# Design review: a nanobody against UPF0102 protein DBX45_01420

The target is UPF0102 protein DBX45_01420 from an Oscillospiraceae bacterium.

Target sequence: MKDKAAEFITPEEQAKHKRAVGADGETAACELLGKKGYEITARNYRAGRGEIDIIARSERHIVFVEVKTRTAGTLIQGAAAVDRGKRRSIIACARQYLDTHQLDLYPRFDVIEVYTQDGSVIEINHIENAFDGRGRPTV

Starting nanobody, numbered sequentially rather than by an antibody scheme: QVQLVESGGGLVQAGGSLRLSCAASGFTVSSNSMYWYRQAPGKEREWVAAIDLVLPGIEYADSVKGRFTISRDNAKNTVYLQMNSLKPEDTAVYYCYVIPSVSYWGQGTQVTVSA

Predicted complex (target, then binder):
């Protein structure tokens, strides 16, 4: 049913929105985390030579998230897991964050996989606790 | 100067309705994901409703499905939460939250539902 002028988003307006923004895997990951009840405390946090895509918190956890975005319809790029060097870089960066933010929360390292096709997210997979503080995979 | 200002809260009898508004400035609501959260006394802040930018659609927490409706008015740069069939357990401070061009919480508006 048609809205009052501009009170509701039309399907065409939403489609234009997706095309204008594009398939931003990190934005999709933030949206998923928000709906799961996490507060996004930082994006693209850099310390030393490391970078963490998303830092989010819940009542009990401070979560350091690596986002992996894949475009459907291209050749497979390879590794599904975060490689060892990247995991160590994330952990070092997370320690810097924790040293500068006096938090009473348990650290957790997550991976969010985002699959895109034609400017849209078609699948998203949230892997909680994907590796521990020593960089060892837990799943 | 990003700002989110919630309004429309108040005291209402169980079974009643309220419409919350979240007026935004310093960014465009149509270019961001907009969320409502709430926090009851002594409880964690919990997600209530979302309008996604990238992920499909409008979504609600199970506890409010069928009773609450989120919407936005792009011309007024405002997001709304229509709350119907209110229950005492809906009593909370309601917050608007925006991502990703900023990450910002509004000041909150109190909703009190009396038996």
């Amino acid at each position: 049913m048609k809205d009052k002028a501009a009170e509701f988003i039309t399907p065409e307006e939403q489609a234009k929105h997706k095309r204008a923004v594009g398939a931003d895997g990190e934005t999709a990951a933030c949206e998923l985390l928000g709906k799961k009840g996490y507060e996004i405390t930082a994006r693209n946090y850099r310390a030393g030579r490391g970078e963490i895509d998303i830092i989010a918190r819940s009542e009990r956890h401070i979560v350091f998230v690596e986002v992996k975005t894949r475009t459907a319809g291209t050749l497979i790029q390879g590794a599904a897991a975060v490689d060892r060097g990247k995991r160590r870089s994330i952990i070092a960066c997370a320690r810097q964050y924790l040293d500068t933010h006096q938090l009473d929360l348990y650290p957790r390292f997550d991976v969010i996989e985002v699959y895109t096709q034609d400017g849209s997210v078609i699948e998203i997979n949230h892997i909680e606790n994907a590796f521990d503080g020593r960089g060892r995979p837990t799943v | 100067q990003v700002q989110l200002v919630e309004s429309g809260g108040g005291l209402v009898q169980a079974g009643g309705s309220l419409r919350l508004s979240c007026a935004a400035s310093g960014f465009t609501v149509s270019s961001n994901s907009m969320y409502w959260y709430r926090q009851a006394p002594g409880k964690e802040r919990e997600w209530v409703a979302a309008i996604d930018l990238v992920l499909p659609g409008i979504e609600y927490a199970d506890s409010v499905k069928g009773r609450f409706t989120i919407s936005r008015d792009n011309a007024k740069n405002t997001v709304y939460l229509q709350m119907n069939s209110l229950k005492p357990e809906d009593t909370a401070v309601y917050y608007c939250y925006v991502i990703p061009s900023v990450s910002y919480w509004g000041q909150g508006t109190q909703v009190t539902v009396s038996a």

None of these binders has been made or assayed, so every structure and binding effect is a prediction.

## 1. S33Y+S103D

The candidate S33Y+S103D scores below the starting design, which is the initial baseline. In that design, S33 in CDR1 hydrogen-bonds to target E31 and rests against it, while S103 in CDR3 hydrogen-bonds to the backbone of target I40. The candidate cannot be placed reliably on the target. Either small hydroxyl may be hard to replace, but the pair does not show which.

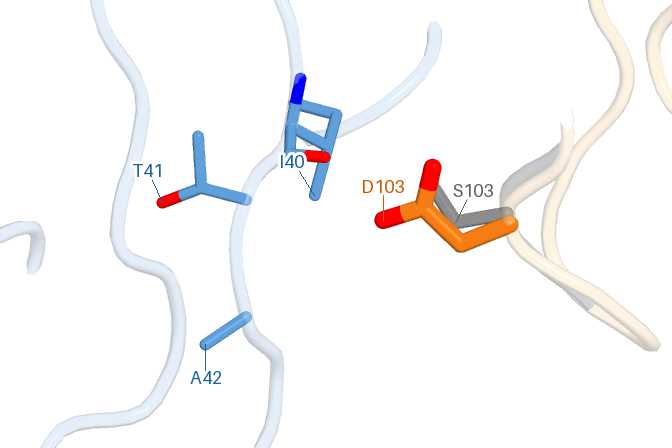
S103D overlaid on the baseline pose near target I40, T41 and A42, with the old side chain gray, the new one orange and target residues blue. The close-ups each come from a single predicted structure, whose polar contacts are dashed; the description keeps to bonds found in a majority of the models.

## 2. L53F+P100S

L53F+P100S is predicted to weaken binding. The binder's L53, in CDR2, lies against target H17 and V21 and bonds through its backbone to target E31, while binder P100 touches target T27. No dependable pose emerges after the swaps. A bulkier ring or a looser CDR3 could be responsible.

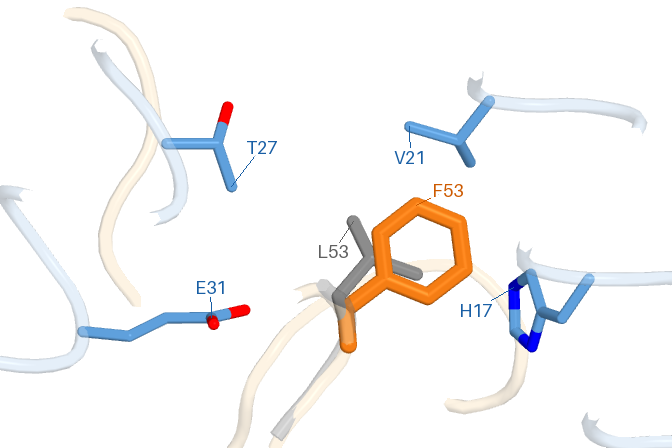
L53F laid onto the baseline pose beside target H17, V21, T27 and E31.

## 3. L53R+P100V

With L53R+P100V, predicted affinity falls. Arginine brings a charge to where leucine meets target H17 and V21, and valine replaces the proline next to target T27. The new contacts are uncertain, and the cost cannot be assigned to either swap.

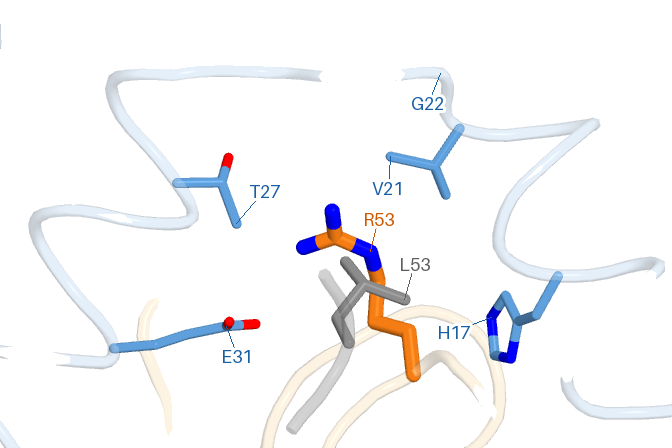
L53R superimposed on the baseline pose, with target H17, V21, T27 and E31.

## 4. L53N

The L53N candidate is expected to be a weaker binder. Asparagine is close to leucine in size but polar, and the model finds no convincing placement for this design. Because the swap is made alone, it suggests that nonpolar contact with target H17 and V21 is useful in the baseline.

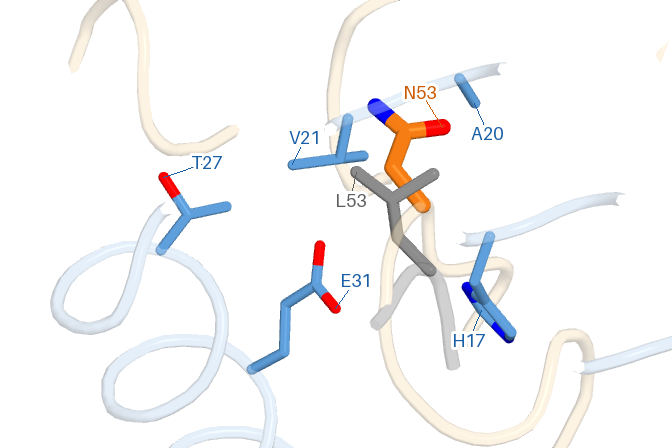
L53N among target H17, A20, V21, T27 and E31.

## 5. D52I

D52I is predicted to bind worse. The binder's D52, in CDR2, has mixed surroundings: it forms a salt bridge with target K35 but sits near the like charge of target E31, touching both. Isoleucine removes the attraction along with the repulsion, and the pose becomes uncertain. Simply deleting the charge appears not to be enough.

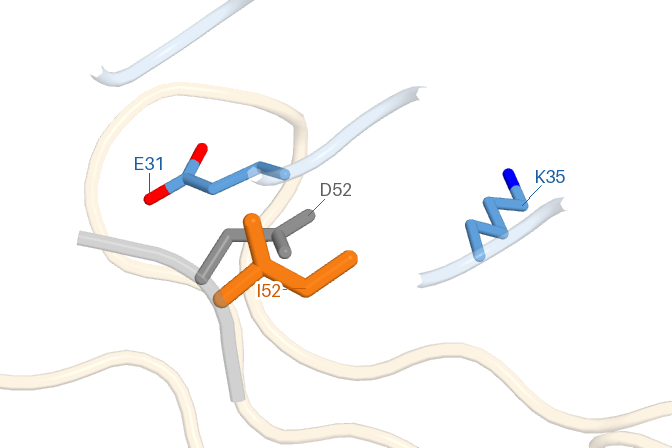
D52I next to target E31 and K35.

## 6. S103H

S103H scores below the baseline, which is still the starting design. Serine's hydrogen bond to the backbone of target I40 is at stake, and the histidine version has no trustworthy pose. A larger ring probably cannot meet this target strand at the distance that suits a short hydroxyl.

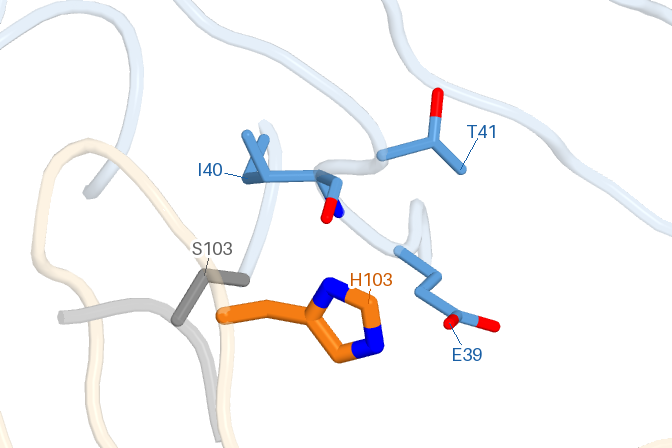
S103H set onto the baseline pose alongside target E39, I40 and T41.

## 7. G57H

G57H is predicted to strengthen binding and becomes the baseline. Glycine and histidine at this CDR2 position both only graze target Q14, so the contacts do not explain the gain.

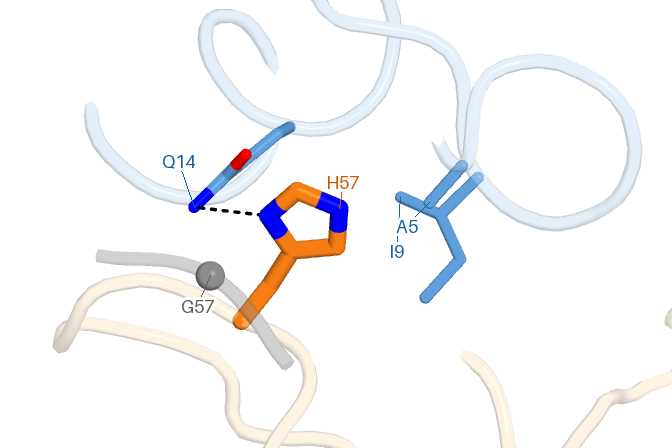
G57H with target A5, I9 and Q14.

## 8. D52F+S101N

When D52F+S101N is added to G57H, predicted affinity rises, and both swaps are carried forward. The binder's F52 lies against target E31 and K35, giving up the salt bridge but also the repulsion. Neither serine nor asparagine at binder position 101 holds a lasting contact. Elsewhere, binder I99 picks up target I40, while binder A50 and L55 lose touch with target K35 and A28, respectively.

A flat ring may cover the carbon stems of those charged side chains better than isoleucine does. However, F52 is never tried alone, and N101 could act through the loop's shape.

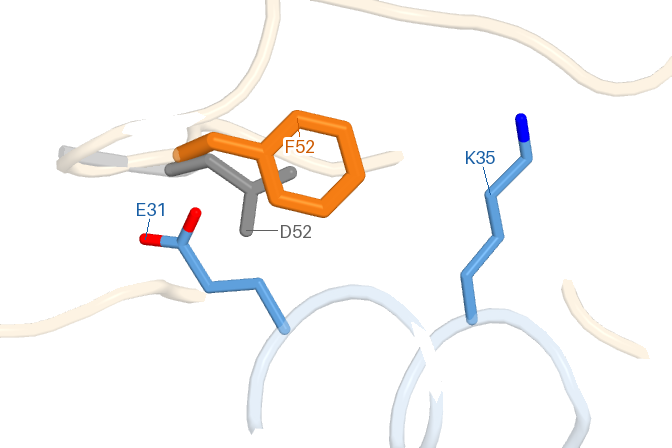
D52F beside target E31 and K35.

## 9. S103P

S103P scores far below the new baseline. Serine both touches target I40 and hydrogen-bonds to its backbone, whereas the proline candidate has no reliable binding mode. Proline lacks both a hydroxyl and a backbone NH, which likely makes it a poor partner for an exposed strand edge.

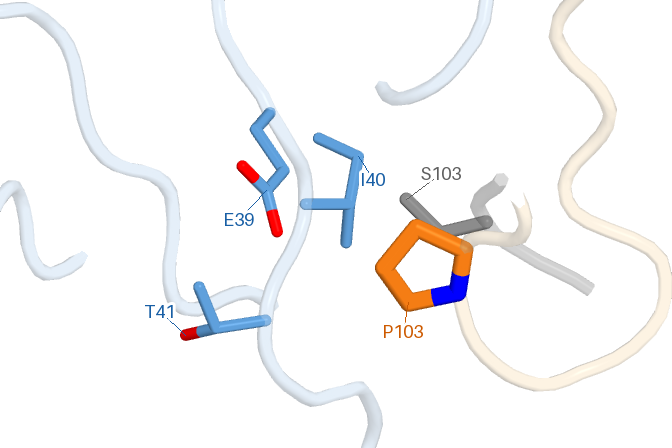
S103P next to target E39, I40 and T41.

## 10. P100L

P100L is predicted to bind far better and joins the baseline. Proline at this stage rests on target C30 and R43, while leucine only brushes R43. The new contacts appear elsewhere: binder Y37 hydrogen-bonds to the backbone of target K35, binder V102 meets target T41, and binder W105 hydrogen-bonds to target E39. Binder L55 loses contact with target I124.

Since leucine itself touches so little, a plausible reading is that removing proline's backbone constraint lets CDR3 and the nearby framework settle better against the target.

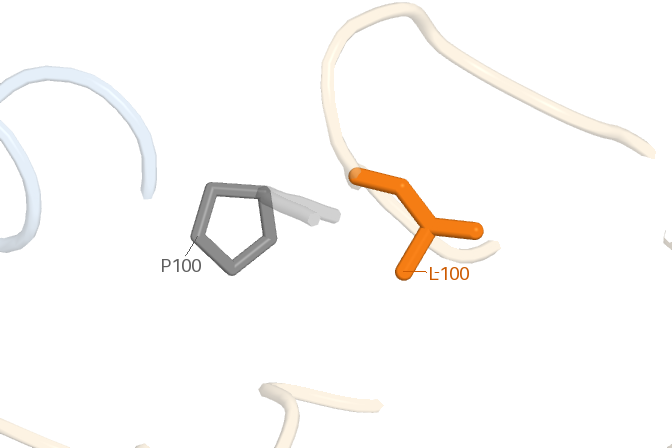
P100L with the previous binder laid onto the new pose, and no target residue near enough to draw.

## 11. Y35R

With Y35R, predicted affinity falls sharply. The binder's Y35, in CDR1, lies over target G34 and hydrogen-bonds to the backbone of target E31. The arginine candidate cannot be positioned with confidence. Glycine leaves a flat patch on the target helix that probably suits a ring better than a flexible, positive chain, especially with target K35 adjacent.

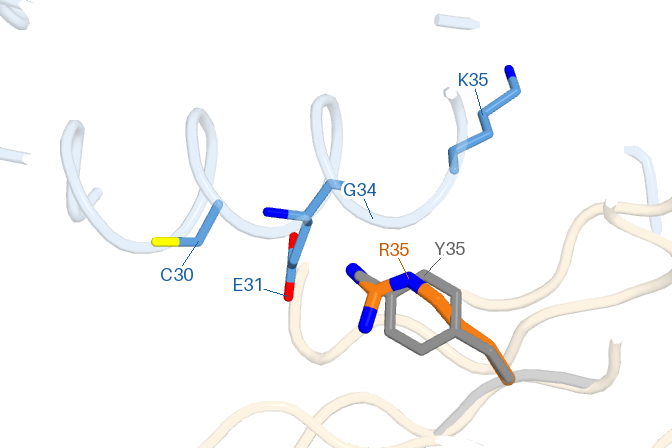
Y35R overlaid on the baseline pose, with target C30, E31, G34 and K35.

## 12. L53H+S103I

The L53H+S103I candidate is expected to be a much weaker binder. In the baseline, the backbone of binder L53 bonds to target H17 and E31. Binder S103 touches target E39 and holds the backbone of target I40 through both its own backbone and its hydroxyl. Isoleucine cannot supply that hydroxyl, but with the pose unresolved, histidine may share the blame.

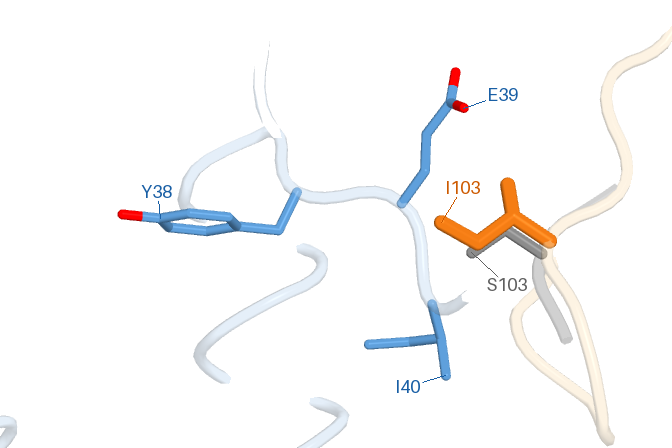
S103I placed on the baseline pose near target Y38, E39 and I40.

## 13. Y35H

Y35H leaves predicted affinity about the same, so the baseline keeps tyrosine. Histidine preserves the contact with target G34 but drops the hydrogen bond to the backbone of target E31. Set against the arginine result, this suggests that a ring over the glycine matters more than that bond.

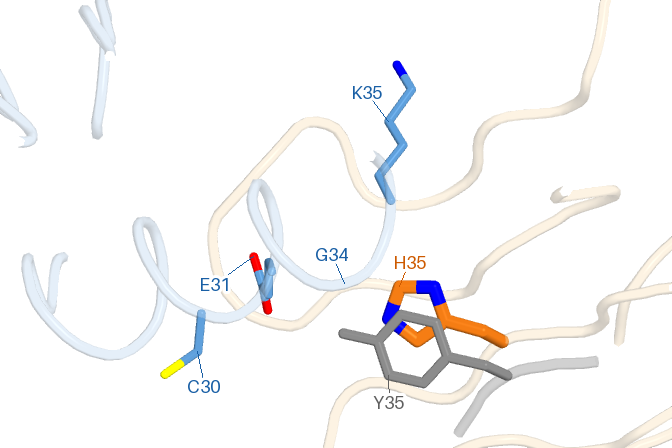
Y35H with target C30, E31, G34 and K35.

## 14. L100Q+S103R

L100Q+S103R is predicted to weaken binding greatly. Binder L100 has only a glancing contact with target R43, whereas binder S103 is closely engaged with target E39 and I40. No credible pose shows what the replacements do. The earlier histidine and proline results cast suspicion on S103R, though this pair does not isolate it.

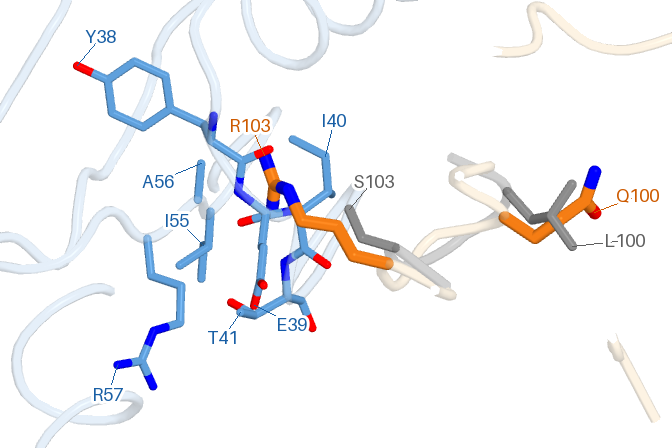
L100Q+S103R laid onto the baseline pose, with target residues including Y38, E39, I40, T41 and R57.

## 15. S103T

S103T scores about level with the baseline, and serine stays. Threonine keeps the contact with target E39 and both the backbone and side-chain bonding to target I40. The backbone of binder L100 also gains a hydrogen bond to target R43, without evident benefit. An extra methyl seems acceptable as long as the hydroxyl stays close to the main chain.

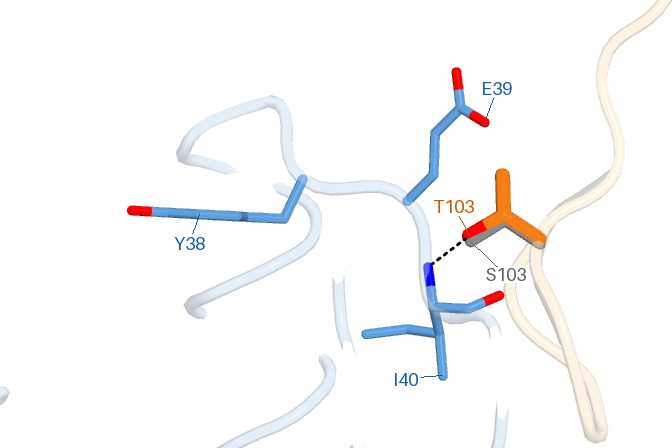
S103T alongside target Y38, E39 and I40.

## 16. S103Y

S103Y is predicted to bind far worse. Tyrosine still touches target E39 and pairs backbone to backbone with target I40, but the side-chain hydrogen bond disappears. Binder I99 also loses its packing against target C30, as does binder W105 against target E39. The hydroxyl likely sits too far out to reach the strand, and the ring may displace its neighbors.

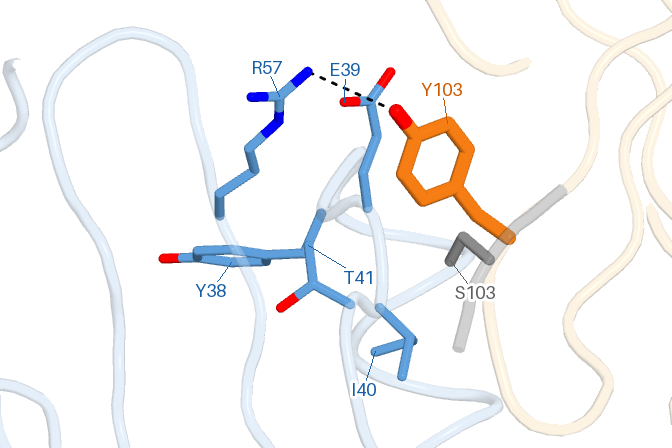
S103Y among target Y38, E39, I40, T41 and R57.

## 17. Y35Q+P56F

Y35Q+P56F scores far below the baseline. Glutamine only skims target E31, G34 and K35, without tyrosine's packing or hydrogen bond. In CDR2, phenylalanine trades proline's contact with target M1 for target Q14, H17 and K18.

Binder L53 gains contact with target V21 but loses its backbone bond to target H17, and the backbone of binder L100 bonds to target R43. Binder Y37 loses its bond to the backbone of target K35, and binder L55 leaves target L32. Losing the ring at position 35 is a plausible cause, but so is a disturbed CDR2.

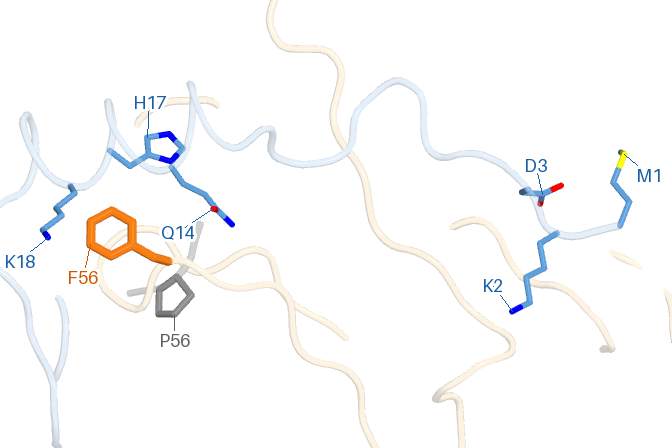
P56F with target residues including M1, Q14, H17 and K18.

## 18. S33D

With S33D, predicted affinity falls steeply. The binder's serine touches and hydrogen-bonds to target E31, while the aspartate candidate yields no settled pose. The likely reason is that a hydrogen-bond donor has become a negative charge facing another carboxylate.

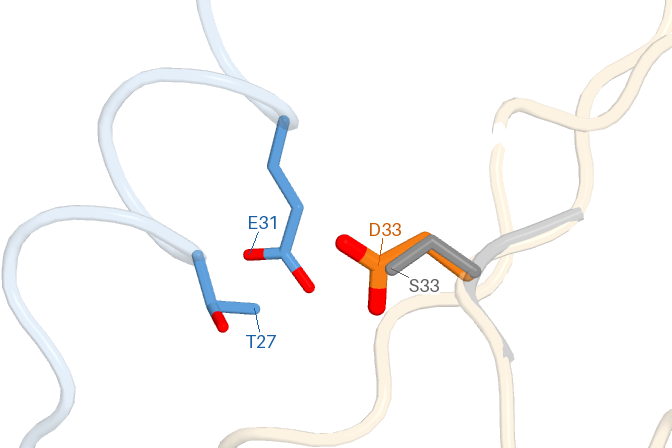
S33D superimposed on the baseline pose near target T27 and E31.

## The resulting design

The best design carries D52F+G57H+P100L+S101N and is predicted to bind far better than the starting nanobody, with a confidently modelled interface.

Final sequence: QVQLVESGGGLVQAGGSLRLSCAASGFTVSSNSMYWYRQAPGKEREWVAAIFLVLPHIEYADSVKGRFTISRDNAKNTVYLQMNSLKPEDTAVYYCYVILNVSYWGQGTQVTVSA

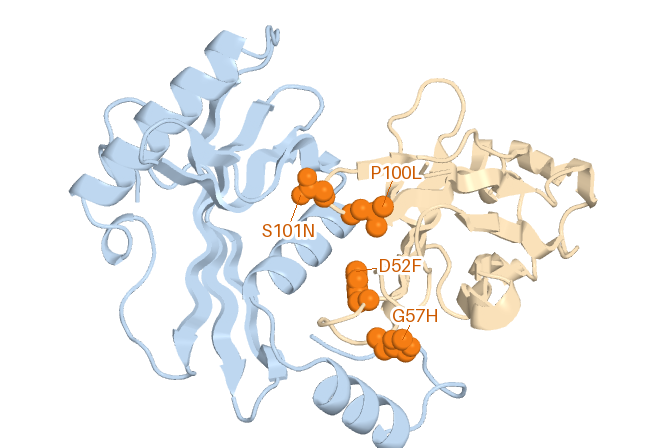
The whole final complex, with the target pale blue, the binder pale orange and the side chains changed by D52F+G57H+P100L+S101N as orange spheres.

## What this target wants from a binder

Along the target strand from E39 to T41, the predictions favor a short hydroxyl side chain, serine or threonine, at binder position 103, where it bonds to the backbone of target I40. Binder I99, V102 and W105 pack around this site. Leucine is strongly preferred to proline at binder position 100, probably for reasons of loop shape.

On the target helix bearing E31, G34 and K35, the predictions favor serine at binder position 33 and a ring, tyrosine or histidine, at 35. The backbone of binder residues 53 to 55 bonds to target E31, and leucine remains the best-supported choice at 53. Phenylalanine is favored at binder position 52, although only in company with N101. Histidine is favored over glycine at 57, and in the final model it lies against target I9 and H17. Binder Y37, W47 and E59 all engage target K35, but no swap probes them.

The predictions argue against proline or bulky residues at binder position 103, an acid at 33, arginine at 35, asparagine at 53 and isoleucine at 52.